# Changing a minibinder against a Pseudomonas cation transport ATPase

The target is a cation transport ATPase from Pseudomonas, possibly a single domain of it.

Target sequence: MNLQQLFNLAQSQQLNSLELIALEGGNYVLHAITPQRCEPVLDEQGKVLHLRSMTQARDVLQGITPVPFHLVQQVVQDEACGLGGGPQEPMRLPISLQSAW

Starting binder: SPEGYEILRLAYEMIEQAYKYKPDERLYRRFMRRYYRIKRAVERGESIKRIKRMFDELTAYIIREASQ

This is the structural model for those sequences.
């Protein structure tokens, strides 16, 4: 889904949570968790949206209806949803999205 | 600035969550030292761009150290 679709799902209470996935090389991707599935957040070209930092992630999410948000390090360095959780549990840190920033 | 103090609140929250995930006193103290560097920068009135960079560096440091 793109960012506009993500914001619409959050506003309509159809978004369960967000994950900011830390990849190797200082790169991040966003996963949207719905009751039905886990989806990567896409850019305007339909490619997986890549972010360089936590502050950039919070900037692009500014104004979203608050949902649970986790900072996650995956063992498998892949932007695809549903490939997380290899042979061990990933680190998941709940982080607040509620901010004037 | 209000943005700087919000960054401090988020940095502190992230360190507390990292400690709950991995209760390591030495690592907690290392994270808190970086938190206080950010706090001093905010109090000096350093630019929000610099404060954000320090926060992003702390985030990366926590990911690397707490996930081991």
């Amino acid at each position: 889904m793109n960012l506009q679709q993500l914001f619409n799902l959050a506003q309509s209470q159809q978004l369960n949570s967000l994950e900011l996935i830390a990849l190797e090389g200082g790169n991040y991707v966003l996963h949207a968790i719905t009751p039905q599935r886990c989806e990567p957040v896409l850019d305007e070209q339909g490619k997986v949206l890549h972010l360089r930092s936590m502050t950039q992630a919070r900037d692009v999410l500014q104004g979203i209806t608050p949902v649970p948000f986790h900072l996650v390090q995956q063992v498998v360095q892949d932007e695809a949803c549903g490939l997380g959780g290899g042979p061990q549990e990933p680190m998941r840190l709940p982080i607040s999205l509620q901010s004037a920033w | 600035s209000p943005e700087g103090y919000e960054i401090l609140r988020l940095a502190y929250e992230m360190i507390e969550q990292a400690y709950k995930y991995k209760p390591d006193e030495r690592l907690y103290r290392r994270f808190m030292r970086r938190y206080y560097r950010i706090k001093r920068a905010v109090e000096r009135g350093e630019s929000i761009k610099r404060i954000k960079r320090m926060f992003d560096e702390l985030t990366a440091y926590i990911i690397r150290e707490a996930s081991q």

All structures here are predicted, and the binding outcomes are computed from them rather than measured.

## Step 1: I63V

The binder's I63, in helix 3, touches target A22, Y28, L71, Q73 and M91. Does I63V leave predicted affinity intact?

No, predicted affinity actually increases, and this variant becomes the current lead. V63 keeps all those neighbours except Y28, so the smaller side chain may fit the target's strands more comfortably.

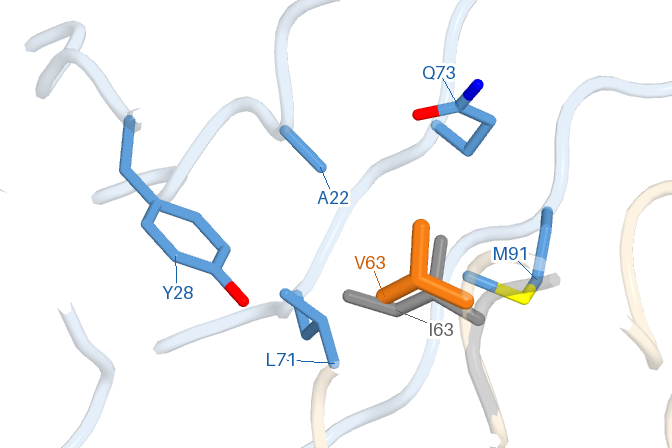
I63V beside target A22, Y28, L71, Q73 and M91, with the old side chain gray, the new one orange and target residues blue. In every panel, a dashed line is a polar contact in that particular model; the description keeps to bonds found in a majority of the models.

## Step 2: V63W

V63 rests against target A22, L71, Q73 and M91. Does V63W disrupt the modelled association?

Yes, severely. The binder can no longer be placed reliably, probably because the indole ring is too bulky for this site.

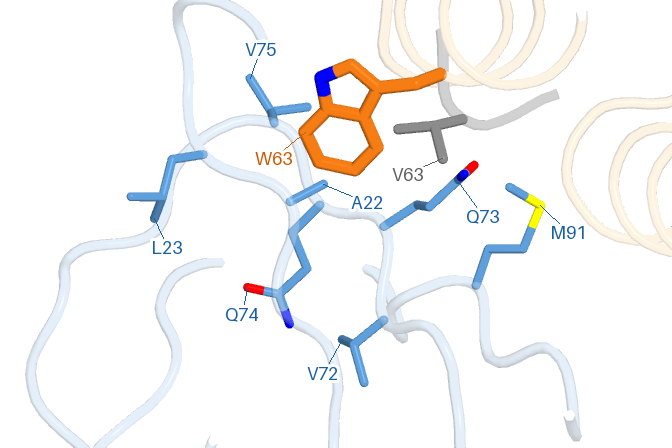
V63W near target A22, Q73 and M91.

## Step 3: E13Q

E13, in binder helix 1, only grazes target S96. Does E13Q weaken predicted binding?

No, it looks unaffected, and the current lead stays. Q13 also just brushes S96, suggesting that the charge matters little here.

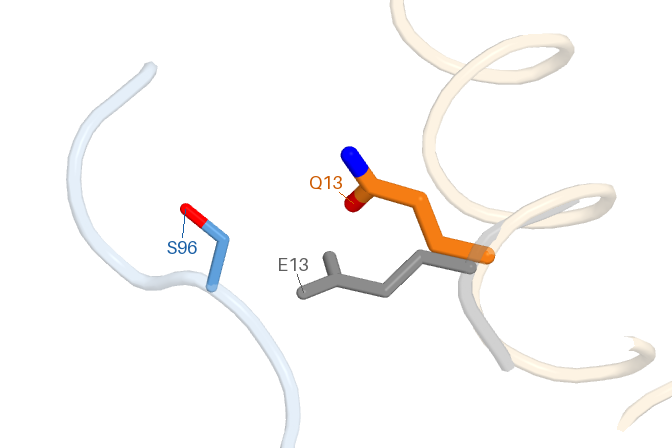
E13Q beside target S96.

## Step 4: Y21M

Y21, in helix 1, touches target P90 and M91 and hydrogen-bonds to the backbone of E89 and M91. Is it true that Y21M would impair recognition?

True, predicted recognition suffers. The methionine contacts target M91, R92 and P94 but lacks the hydrogen bonds, which probably help anchor this end of the helix.

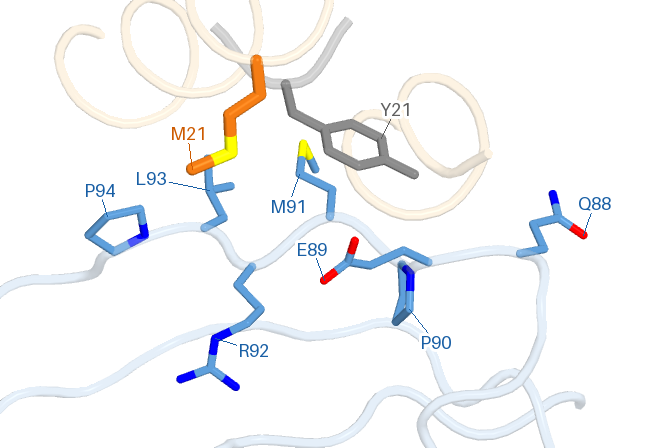
Y21M near target E89, P90, M91, R92 and P94.

## Step 5: R9L

R9, in helix 1, brushes target S96 and Q98. Is the R9L variant predicted to bind more tightly or more loosely than the current lead?

Neither; it fares about as well and is set aside. L9 makes no lasting contact, and the arginine apparently contributes little in this design.

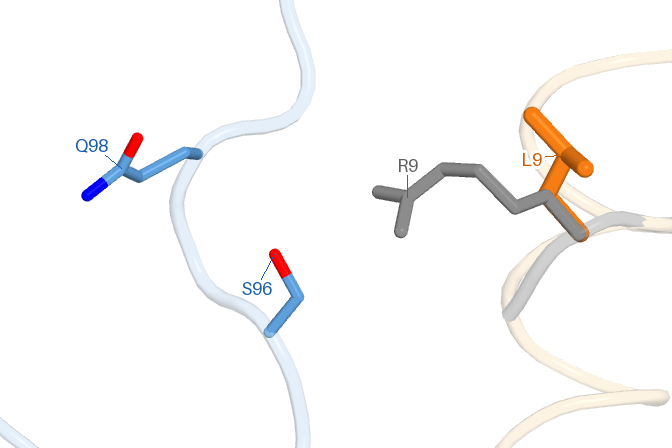
R9L near target S96 and Q98.

## Step 6: Q17Y, I38V and V63I

Q17, in helix 1, touches target L93 and P94; I38, in helix 2, has no stable target contact; V63 meets target A22, L71, Q73 and M91. With Q17Y, I38V and V63I, is the binder expected to bind less or more avidly?

About equally, so none is kept. Y17 retains only P94, while I63 meets target L71, V72 and Q73. New contacts from binder M14 to target L93 and binder A66 to target M91 may offset the return to isoleucine, but the effects cannot be separated.

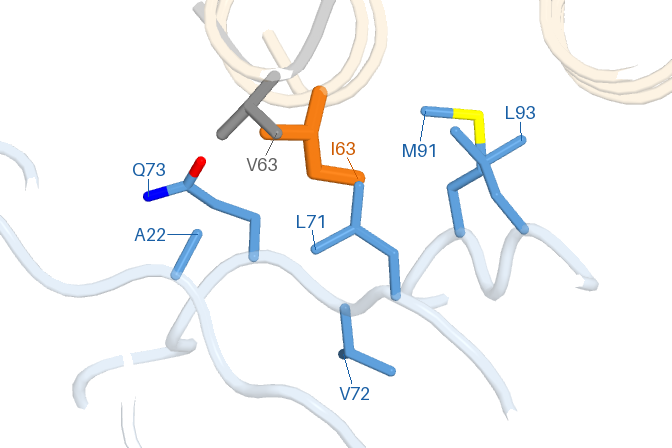
V63I near target A22, L71, V72, Q73 and M91.

## Step 7: A18W

A18, in helix 1, scarcely reaches target L93. Does A18W leave affinity intact?

No, predicted affinity drops. W18 lies against L93, but binder Q17 loses that residue and binder V63 loses target M91. The large ring may displace useful packing.

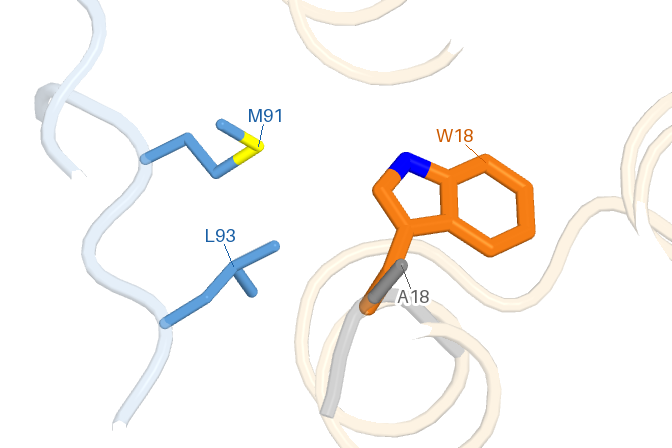
A18W beside target M91 and L93.

## Step 8: D56E

D56, in helix 3, hydrogen-bonds to target S53 and T55, including the T55 backbone. Does D56E disrupt association?

Yes, predicted association is badly disrupted, and no dependable bound arrangement emerges. The charge is unchanged, so the extra methylene probably pushes the carboxylate out of register with its partners.

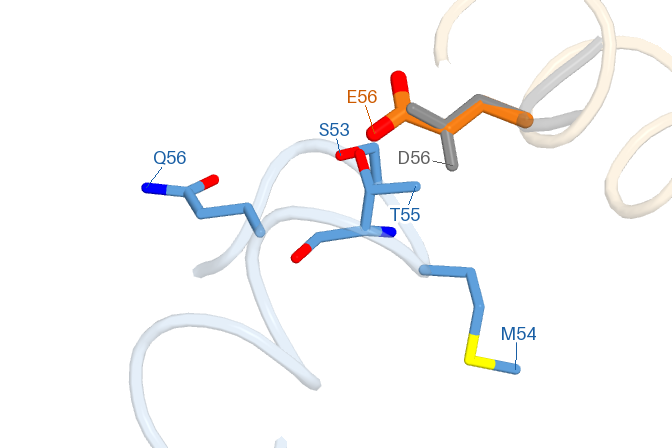
D56E, overlaid on the earlier design's pose, near target S53, M54 and T55.

## Step 9: E6D

E6, early in helix 1, lightly touches target Q98. Does E6D weaken binding?

No, it strengthens predicted binding and joins I63V in the current lead. D6 contacts target S99 and A100 and hydrogen-bonds to the A100 backbone. The shorter side chain seems better placed to hold the target's C-terminal tail.

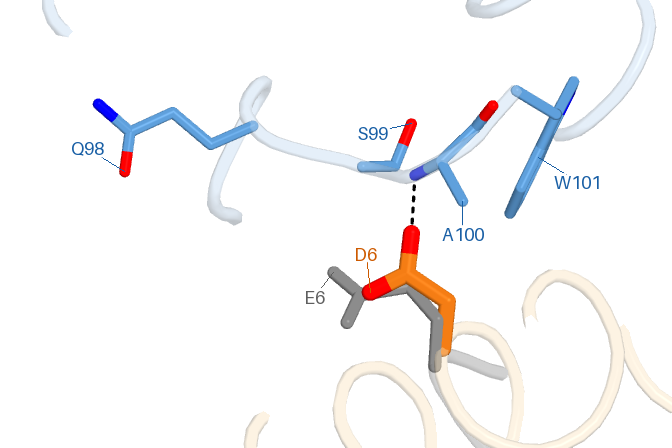
E6D near target Q98, S99, A100 and W101.

## Step 10: L10V, A18L and K52L

L10, in helix 1, contacts target R58, S96 and W101; A18 grazes target L93; K52, in helix 3, touches target T55 and W101. Is it true that L10V, A18L and K52L together would impair recognition?

True, predicted recognition falls sharply. V10 keeps only W101, L52 keeps both partners, and L18 gains L93 as binder Q17 loses it. Thinner packing at position 10 and crowding at 18 are plausible causes, though no change is isolated.

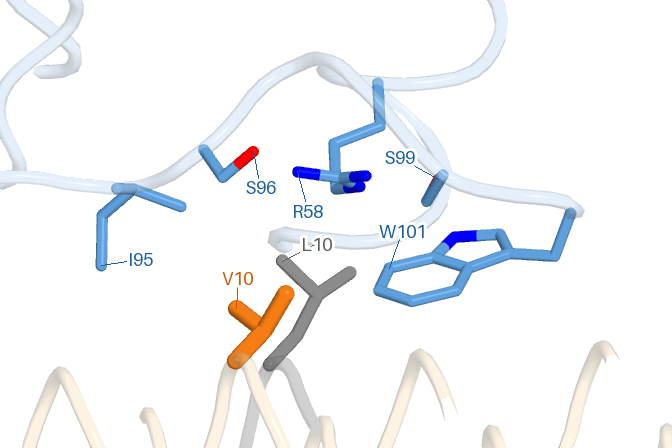
L10V near target R58, S96 and W101.

## Step 11: M14I

M14, in helix 1, leans on target I95. Is the M14I variant predicted to bind more tightly or more loosely than the current lead?

More loosely. I14 still touches I95, but binder I7 and L10 lose target W101, while binder D6 shifts from target A100 to R58 and W101. Branching near the backbone may alter how the tail sits, although these contacts do not clearly explain the loss.

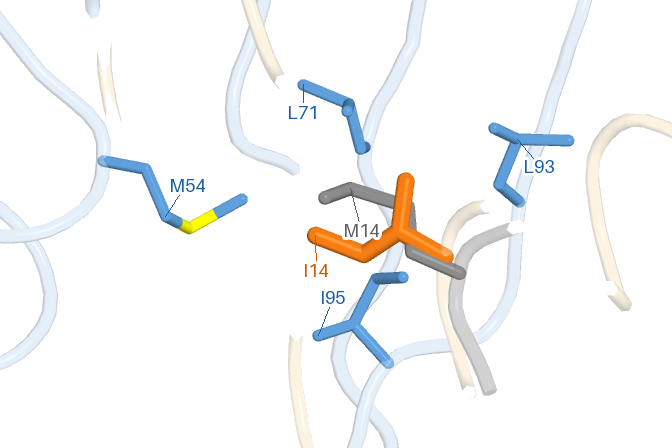
M14I near target M54, L71, L93 and I95.

## Step 12: Y12L

Y12, in helix 1, has no persistent target contact. Is the Y12L variant expected to bind less or more avidly than the current lead?

About equally, and it is not kept. L12 also stays clear of the target, which likely explains the tolerance.

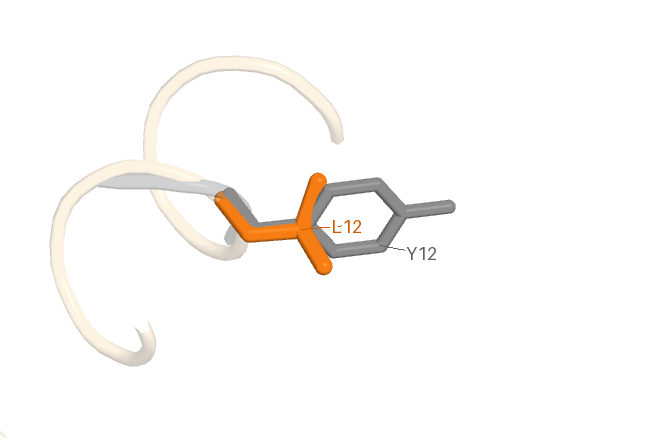
Y12L, with no target residue near enough to show.

## Step 13: P2K, D6L and L10M

In helix 1, P2 skims target A100, D6 holds target S99 and A100, and L10 touches target R58, S96 and W101. Do P2K, D6L and L10M leave affinity intact?

No, predicted affinity drops steeply. K2 makes no stable contact, L6 loses the backbone hydrogen bond, and M10 retains only R58. Together they probably loosen the hold on the tail.

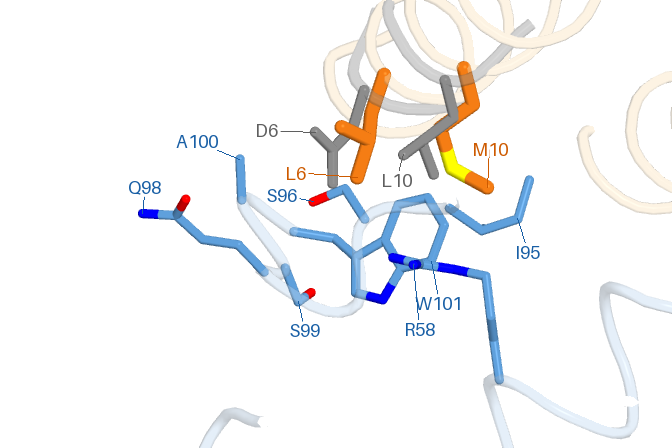
D6L and L10M near target R58, S96, S99, A100 and W101.

## Step 14: G4A

G4, in helix 1, makes no regular contact with the target. Does G4A disrupt association?

No, predicted association is essentially unaffected, and the current lead stands. A4 also stays off the interface. Binder I7, L10 and K52 lose target W101 while binder D6 gains a salt bridge to target R58, so the W101 contacts may be replaceable.

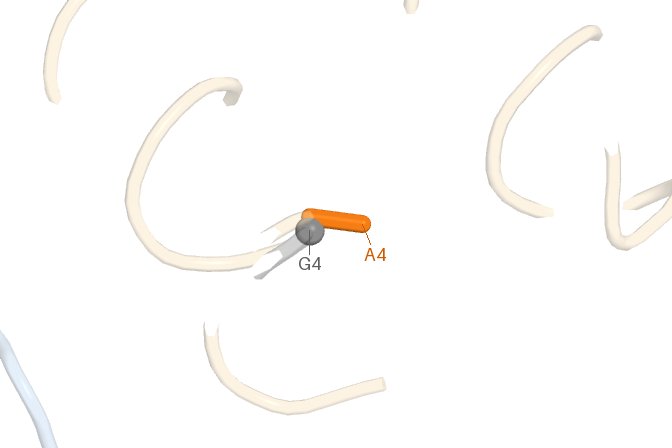
G4A, with no target residue within drawing range.

## Step 15: R9E

In the current lead, R9 hydrogen-bonds to the backbone of target Q98. Does R9E weaken predicted binding?

Yes, it does. E9 cannot donate that bond and makes no lasting contact. Leucine is tolerated in step 5, where the bond is absent to begin with, so the cost may come from losing it or from adding negative charge.

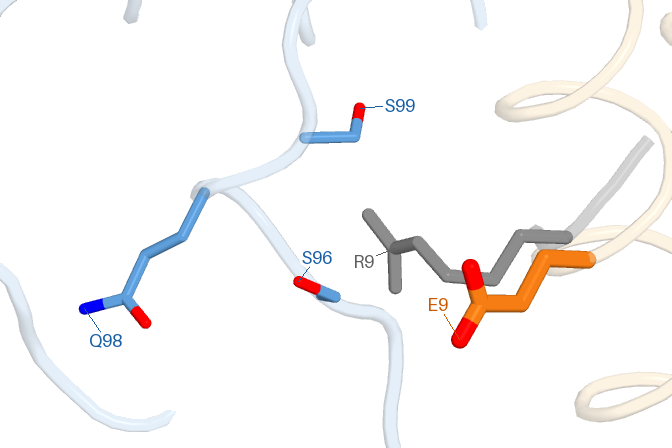
R9E near target S96, Q98 and S99.

## Step 16: E13Q, M14I and T59V

E13 grazes target S96, M14 touches target I95, and T59, in helix 3, meets target M54. Is it true that E13Q, M14I and T59V together would impair recognition?

Not true; predicted recognition improves, and all three enter the current lead. Q13 contacts I95 and S96 and hydrogen-bonds to the S96 backbone, while I14 and V59 keep their partners. Binder D6 trades target A100 for a salt bridge with target R58.

Alone, E13Q is neutral in an earlier lead and M14I is harmful. Valine may suit the nonpolar M54 better than threonine does, but T59V is not tested alone, and the gain could depend on the combination.

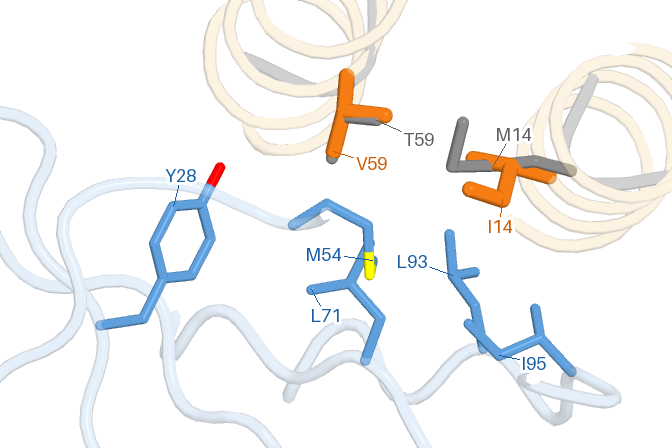
M14I and T59V near target Y28, M54, L71, L93 and I95.

## Step 17: R9P, L10R and Q13H

R9 touches target Q98 and S99, binder L10 and Q13 touch target I95, and both R9 and Q13 hydrogen-bond to the target's S96 backbone. With R9P, L10R and Q13H, is predicted binding tighter or looser than in the current lead?

Much looser. P9 loses contact, and H13 bonds to the backbone of target P94 instead. R10 hydrogen-bonds to target S96 and S99 but sits close to the positive target R58. Charge repulsion and a proline-distorted helix could both contribute.

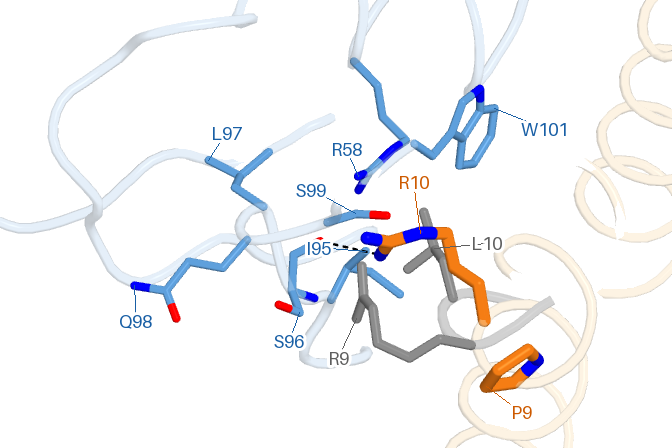
L10R and R9P near target R58, S96, Q98, S99 and W101.

## Step 18: D56L

D56 hydrogen-bonds to target S53 and T55 and to the backbone of M54 and T55. Is the D56L variant expected to bind less or more avidly than the current lead?

Far less avidly, with no trustworthy placement on the target. Leucine's side chain cannot form these bonds. Taken with D56E, this suggests that the site needs both aspartate's polarity and its length.

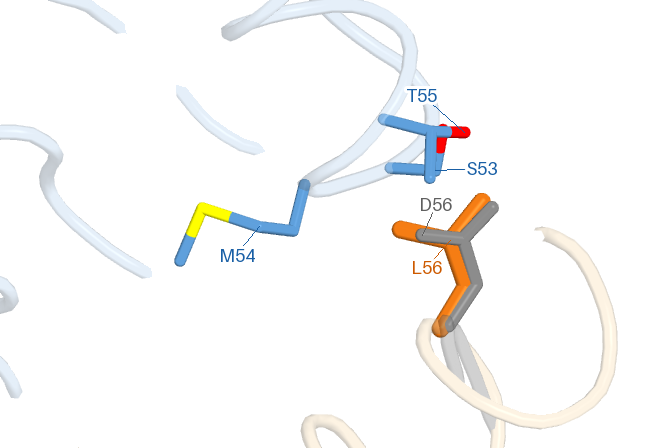
D56L, overlaid on the earlier design's pose, near target S53, M54 and T55.

## What the predictions favor

The best design comes from step 16. It carries E6D, E13Q, M14I, T59V and I63V, has a confidently modelled interface, and is predicted to bind far better than the start.

Final binder: SPEGYDILRLAYQIIEQAYKYKPDERLYRRFMRRYYRIKRAVERGESIKRIKRMFDELVAYIVREASQ

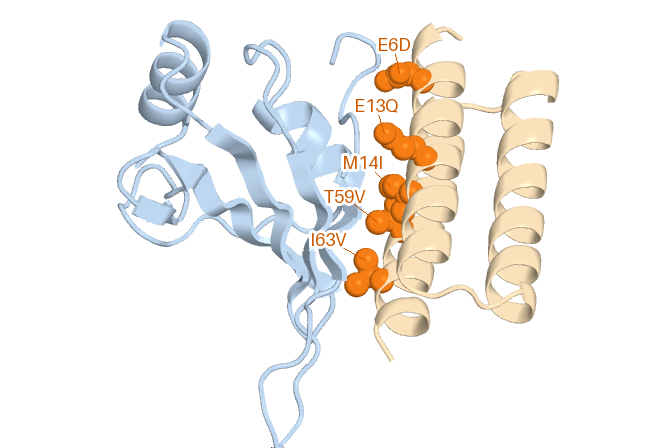
The final complex, with the target pale blue, the binder pale orange and side chains that differ from the start as orange spheres.

On binder helix 3, the predictions favor aspartate at 56, bonded to target S53, M54 and T55, and a compact valine at 63 against target L71, Q73 and M91. Valine at 59, facing target M54, is favored in combination with binder Q13 and I14.

On helix 1, they favor side chains that hydrogen-bond to the target's backbone: aspartate at 6, arginine at 9, tyrosine at 21 and, in that same combination, glutamine at 13. Between these, nonpolar residues at 10 and 14 cover target I95, and a small alanine at 18 seems to leave binder Q17 room to reach target L93. Positions 4 and 12 tolerate the changes tried.

The predictions disfavor tryptophan at 18 or 63, glutamate at 9, M14I alone, and a longer or nonpolar replacement for D56. Combinations that replace L10 also fare badly, although that position's own share is unknown.